# Fitting a nanobody to a LytR/AlgR response regulator

A surface that mixes hydrocarbon with charge poses a chemical problem: a binder must shield nonpolar groups from water without burying polar ones unpaired. Such a site occurs on this target, a DNA-binding LytR/AlgR family response regulator from Arcicella. All structures and effects below come from a structural model and are plausible predictions, untested by experiment.

Target sequence: MIPQHIFQIQFKLGKRATFFANEIIFFEGEINYTRIHFAMGKTRLISKTLSNVEERVNTDCFLRINRKYLVNQKFISKVGRKSIVLLDGRILPISRRKRFVVS

Starting nanobody: QVQLVESGGGVVQPGRSLRLSCAASGFSVSIWRLGWYRQAPGKQRELVARIEPVDDETNYADSVKGRFTISRDNSKNTMYLQMNSLKPEDTAVYYCAAGNMFSRPDEFKHWGQGTQVTVSS

Folding the sequences together gives this model.
């Protein structure tokens, strides 16, 4: 079975990279850039905003928890009232707007 | 790849109990909002119960409060609906549903096929 690609990232000078969902723990927004945090521990900076990345990923797989973080659900171990805990123990805050959306 | 499969429906007499199960695959029940809906013949589908991933906060339709209990077992990736003191008006097709915990509480993206519950003497 061929693995499904999640998105392509275009680097400067037209180069591209393709990543599988299971490679990425979360995306971190840095103003006009996004830092990709890989499961293997490395990071990579891309020239896309976090919102642009969010439009390109599978929203069943990656959850926007605040303006700074877009998180792979498979790496979430616990969801708290104000934060999530990742499988590696890192704790990321949930924005007030994202806590308990009421109809 | 997200899939929800209901089971546990059947025909029972008034006053009896049933437990519905909803087995999930393709996502973790621990981080998604989960719900049970029902649709009786000739009526619109209505929310029965909802459980949030944070602190397992629950919400119930007034017609089932005190009789029905929604729960989840994260180790089995399964949601349940315990239905006690069943009444003929509980007769319906019951659907499990899953939605993004950051969406509106009544917005569910994934649905099961339904299981029939019939309460009659």
């Amino acid at each position: 079975m061929i693995p499904q690609h999640i998105f392509q990232i275009q680097f400067k000078l037209g180069k591209r990279a393709t990543f599988f969902a299971n490679e990425i723990i979360f995306f971190e927004g840095e103003i006009n850039y996004t830092r990709i945090h890989f499961a293997m521990g490395k990071t990579r900076l891309i020239s896309k905003t976090l919102s642009n990345v969010e439009e390109r990923v599978n929203t069943d797989c990656f959850l926007r928890i605040n303006r700074k973080y877009l998180v792979n659900q498979k790496f979430i171990s616990k969801v708290g009232r104000k934060s999530i805990v990742l499988l590696d123990g890192r704790i990321l805050p949930i924005s007030r707007r994202k806590r308990f959306v009421v109809s | 790849q997200v899939q929800l499969v209901e089971s546990g429906g059947g025909v029972v007499q008034p006053g009896r109990s049933l437990r519905l199960s909803c087995a999930a695959s393709g996502f973790s029940v621990s981080i998604w909002r989960l719900g049970w809906y029902r649709q009786a013949p000739g009526k619109q589908r209505e929310l029965v119960a909802r459980i949030e991933p944070v602190d397992d906060e629950t919400n119930y339709a007034d017609s089932v409060k005190g009789r029905f209990t929604i729960s989840r077992d994260n180790s089995k990736n399964t949601m349940y609906l315990q239905m006690n003191s069943l009444k003929p008006e509980d007769t319906a097709v019951y659907y499990c549903a899953a939605g993004n915990m950051f969406s509106r509480p009544d917005e569910f993206k994934h649905w099961g096929q339904g299981t029939q519950v019939t309460v009659s003497s």

Numbering is sequential along each chain, without an antibody scheme. Each trial alters the template, the best design so far, and is compared with it.

## Trial 1: F to Y at position 102

In the binder's CDR3, F102 rests against target I65, I94 and K98. With Y here, the design ranks worse and is set aside. No reliable pose emerges; burying a hydroxyl among nonpolar groups may be costly.

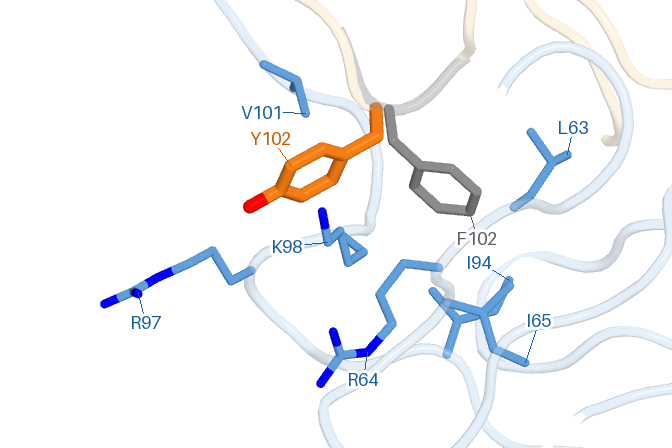
F (gray) to Y (orange) at position 102, overlaid on the template pose, with target residues including I65, I94 and K98 in blue. In every panel, a dashed line is a polar contact in that particular model; a bond that most other predictions lack is treated as absent in the text.

## Trial 2: F to L at position 27, H to Q at position 110

Binder F27 grazes target Q73, while binder H110 hydrogen-bonds to target D60. The pair is predicted to diminish binding and is dropped. The pose is uncertain, and neither substitution can be blamed alone.

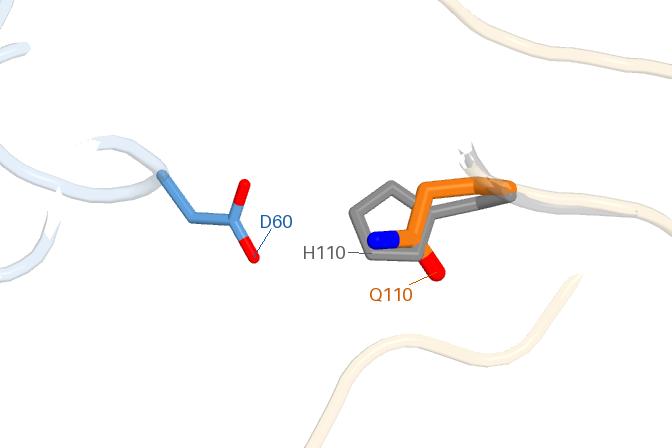
H to Q at position 110, overlaid on the template pose beside target D60.

## Trial 3: G to A at position 99, F to L at position 102

Binder G99 has no lasting contact, and F102 meets target I65, I94 and K98. Predicted affinity is higher, and this variant becomes the template.

A99 also lacks a steady partner, while L102 touches target L63, I65 and K98. Binder N100 and M101 now reach target L63, and M101 adds target I84. Alanine may stiffen the loop, or leucine may let it settle closer; their contributions cannot be separated.

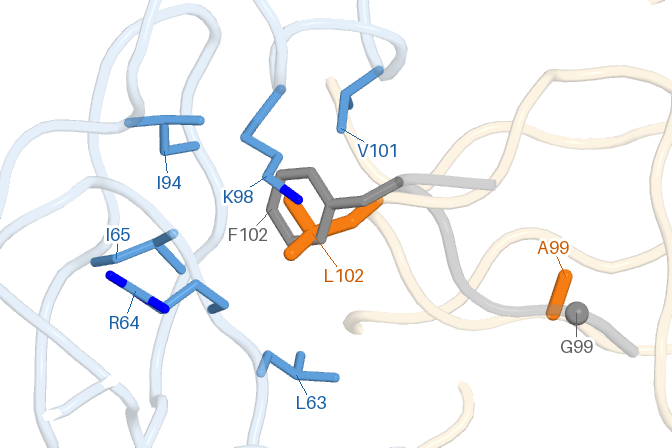
G to A at position 99 and F to L at position 102, with target L63, I65 and K98.

## Trial 4: R to H at position 33, V to T at position 54

Binder R33 brushes target F100, and V54 in CDR2 lies against target V79, G80 and R81. The variant is far less likely to bind, by the model, and is discarded. It cannot be placed reliably. Threonine's hydroxyl may disturb a nonpolar contact, though losing R33 could also matter.

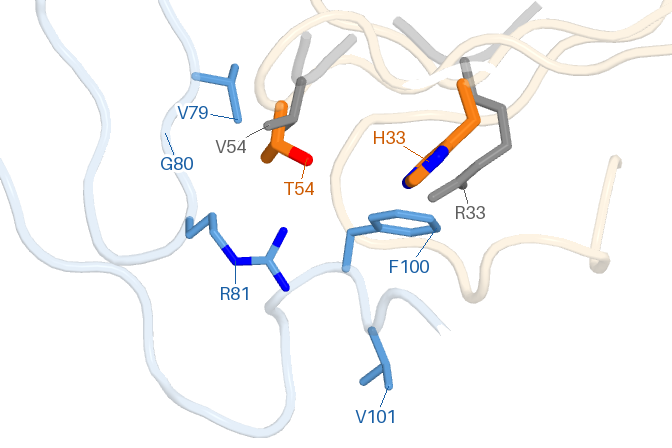
R to H at position 33 and V to T at position 54, with target V79, G80, R81 and F100.

## Trial 5: E to Y at position 57

Binder E57 only skims target V102. The substitution is predicted to be harmless but no improvement, so the template stands. Y57 finds no stable partner, although binder R33 gains a hydrogen bond to the backbone of target V101.

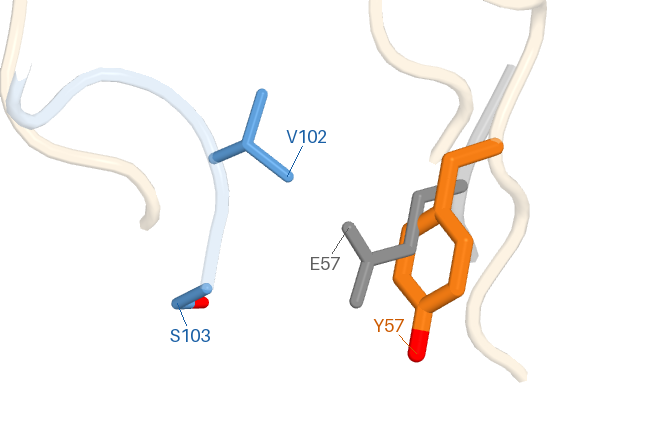
E to Y at position 57, with target V102 and S103.

## Trial 6: V to I at position 54

Binder V54 sits against target V79, G80 and R81. Isoleucine ranks far worse and is rejected. No dependable pose results, suggesting that this spot has little room for even one more carbon.

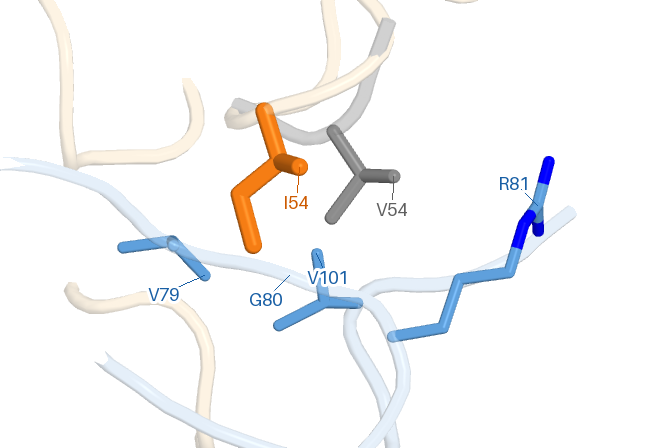
V to I at position 54, overlaid on the template pose near target V79, G80 and R81.

## Trial 7: F to P at position 27

Binder F27, in CDR1, makes only glancing contact with target Q73. Proline is predicted to be very harmful, so F27 stays. The model cannot settle on a pose. Proline restricts the backbone and removes an aromatic ring, either of which may distort CDR1.

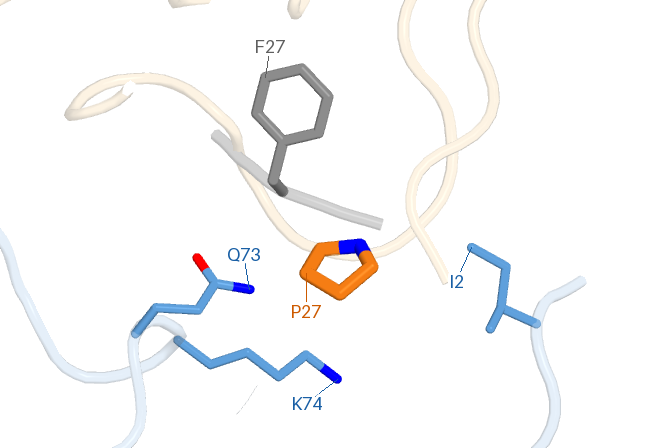
F to P at position 27, overlaid on the template pose near target I2, Q73 and K74.

## Trial 8: N to M at position 100, L to V at position 102

Binder N100 and L102 both touch target L63, and L102 also meets target I65 and K98. Predicted affinity is far lower, and neither substitution is kept. With no trustworthy pose, the cause is uncertain: valine may be too short, or methionine may crowd the loop.

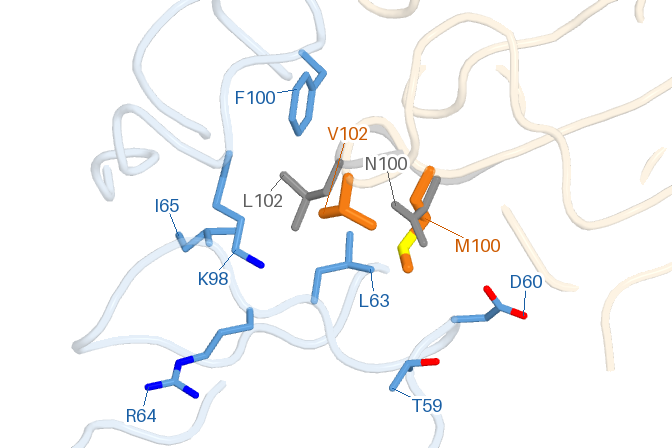
N to M at position 100 and L to V at position 102, overlaid on the template pose near target L63, I65 and K98.

## Trial 9: M to F at position 101

Binder M101 contacts target L63, V79, I84 and I94. Phenylalanine is predicted to boost binding and joins the template. The ring keeps target L63, V79 and I84, gives up I94, and adds I65 and I76. A broad, rigid side chain probably covers this hydrophobic patch better than flexible methionine.

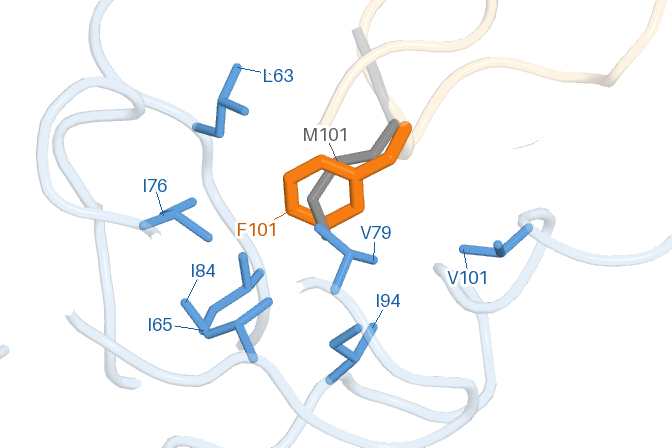
M to F at position 101, with target L63, I65, I76, V79 and I84.

## Trial 10: V to L at position 54, L to I at position 102

Binder V54 now touches target V79, G80 and V101, while L102 meets target L63, I65 and K98. The pair ranks worse and is dropped. L54 contacts target G80 and R81, and I102 loses target I65. Both remain hydrophobic, so the likely problem is shape, at either position or both.

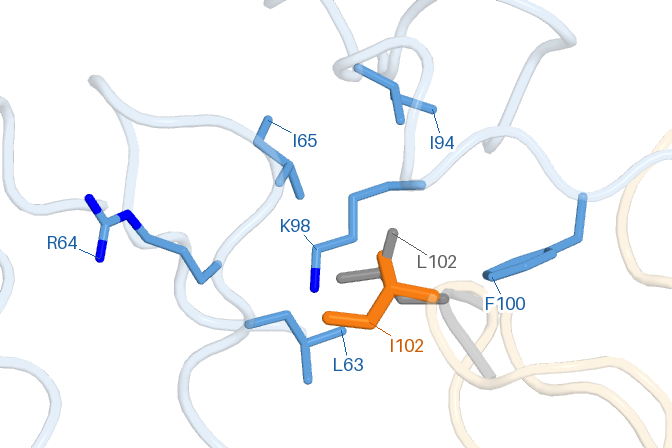
L to I at position 102, with target L63, I65 and K98.

## Trial 11: S to G at position 28, S to D at position 103

Binder S28 and S103 lightly touch target Q73 and F100, respectively. The variant is less likely to bind, by the model, and both serines stay. G28 still grazes target Q73, D103 has no steady partner, and binder F101 gains target I94. These contacts do not readily explain the decline.

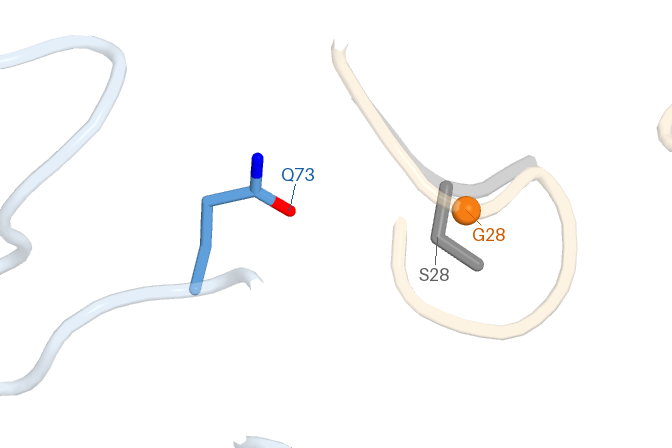
S to G at position 28, with target Q73.

## Trial 12: G to Y at position 26

The backbone of binder G26 hydrogen-bonds to target Q73. Tyrosine ranks about the same and is not adopted. Y26 instead leans on target P3, perhaps an even exchange.

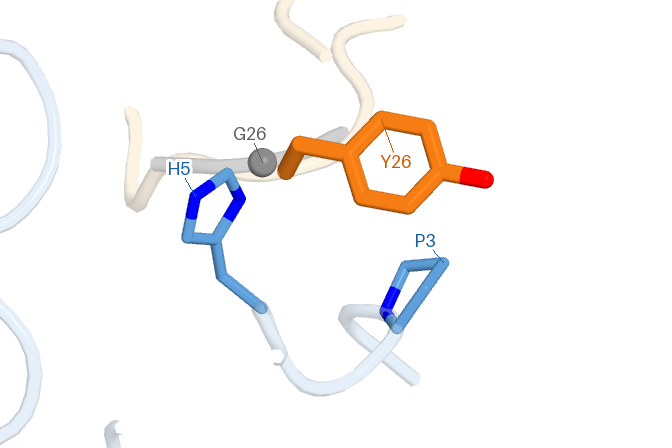
G to Y at position 26, with target P3 and H5.

## Trial 13: S to R at position 103

Binder S103 just reaches target F100. Predicted affinity hardly changes, and the template stands. R103 makes the same marginal contact, so its charge probably remains in water.

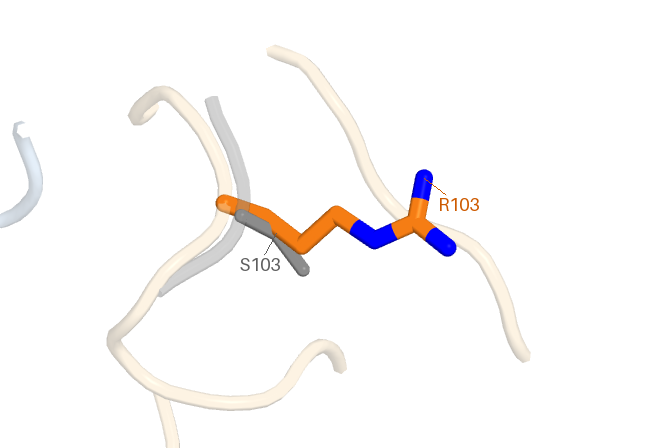
S to R at position 103, with no target residue near enough to draw.

## Trial 14: I to Y at position 31

Binder I31, in CDR1, nestles against target Q73, I76 and V79. Tyrosine is predicted to diminish binding sharply and is rejected. No convincing pose remains; the hydroxyl-bearing ring may be too bulky or too polar here.

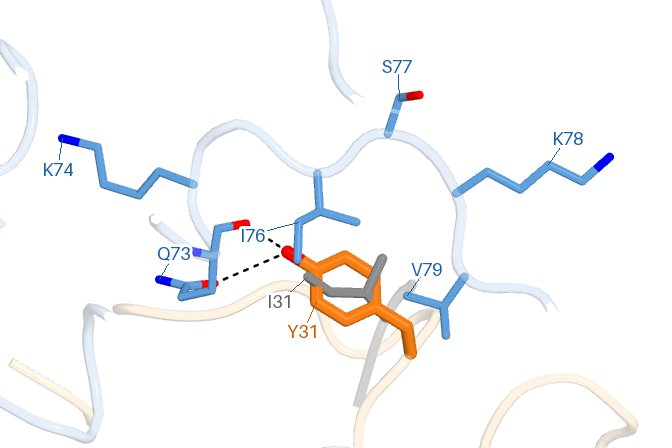
I to Y at position 31, overlaid on the template pose near target Q73, I76 and V79.

## Trial 15: V to L at position 54, P to Y at position 105

Binder V54 contacts target V79, G80 and V101, and P105 brushes target F100. The variant ranks far worse and is discarded. L54 meets target G80, R81 and F100, and Y105 reaches target S103, but binder K109 loses its salt bridge to target D60. Leucine may shift the binder, or removing proline may reshape CDR3.

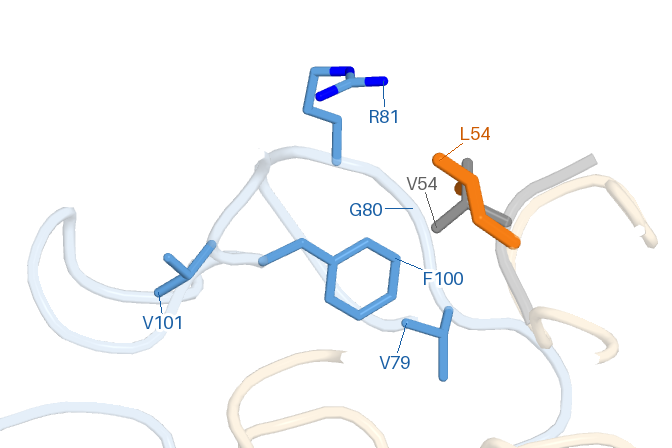
V to L at position 54, with target V79, G80, R81 and F100.

## Trial 16: E to Y at position 57

Binder E57 still skims target V102, in a template that now carries F101. The substitution is predicted to be helpful and is kept.

Y57 lies against target F100 and V102. Binder V54 gains target F100, and binder L102 gains target R64. An aromatic ring probably suits this nonpolar pair of neighbours at position 57 better than a carboxylate. The same substitution is neutral in trial 5, so binder F101 may seat the nanobody in a way that brings Y57 within reach.

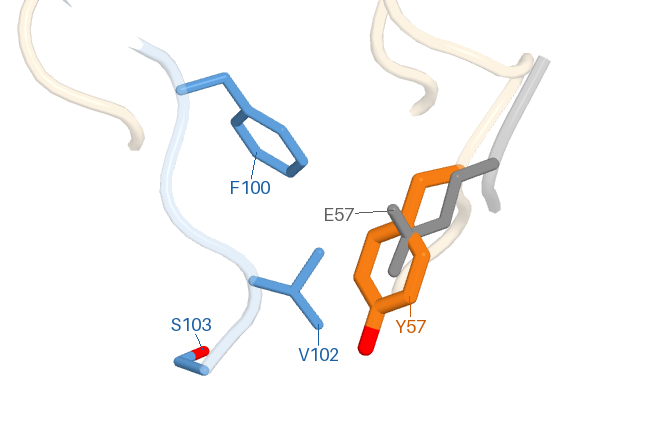
E to Y at position 57, with target F100, V102 and S103.

## Trial 17: D to N at position 106

Binder D106 has no persistent target contact. Asparagine ranks about equally and is not carried forward. It too lacks a partner, suggesting that this charge matters little.

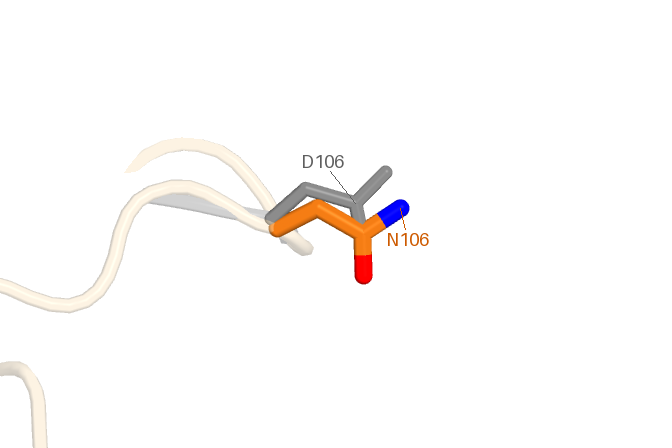
D to N at position 106, with no target residue near enough to draw.

## The resulting design

The best design comes from trial 16 and carries E to Y at position 57, G to A at position 99, M to F at position 101 and F to L at position 102. It ranks far better than the start, with moderate confidence in its predicted interface.

Final sequence: QVQLVESGGGVVQPGRSLRLSCAASGFSVSIWRLGWYRQAPGKQRELVARIEPVDDYTNYADSVKGRFTISRDNSKNTMYLQMNSLKPEDTAVYYCAAANFLSRPDEFKHWGQGTQVTVSS

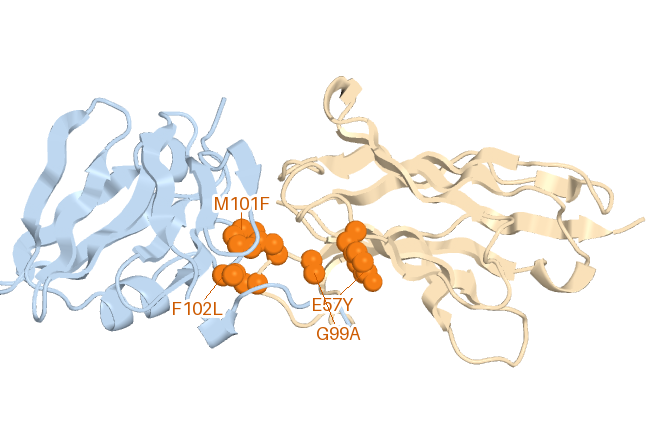
The final complex, with the target pale blue, the binder pale orange and the substituted side chains as orange spheres.

## What this target wants from a binder

The predictions favor closely fitted hydrophobic side chains. Binder F101 and L102, in a loop carrying A99, cover the patch around target L63 and I65. Aliphatic binder I31 and V54 meet target V79, and with F101 present, aromatic Y57 covers target F100 and V102. Polar contacts accompany this core: binder K109 and H110 engage target D60, and binder D55 pairs with target R81, though none is tested alone.

The predictions argue against enlarging binder V54, placing tyrosine at position 31 or 102, or putting proline at position 27. Beta-branched residues at position 102 also look unfavorable, but only in paired substitutions. Hydrophobicity appears to help only where the shape fits.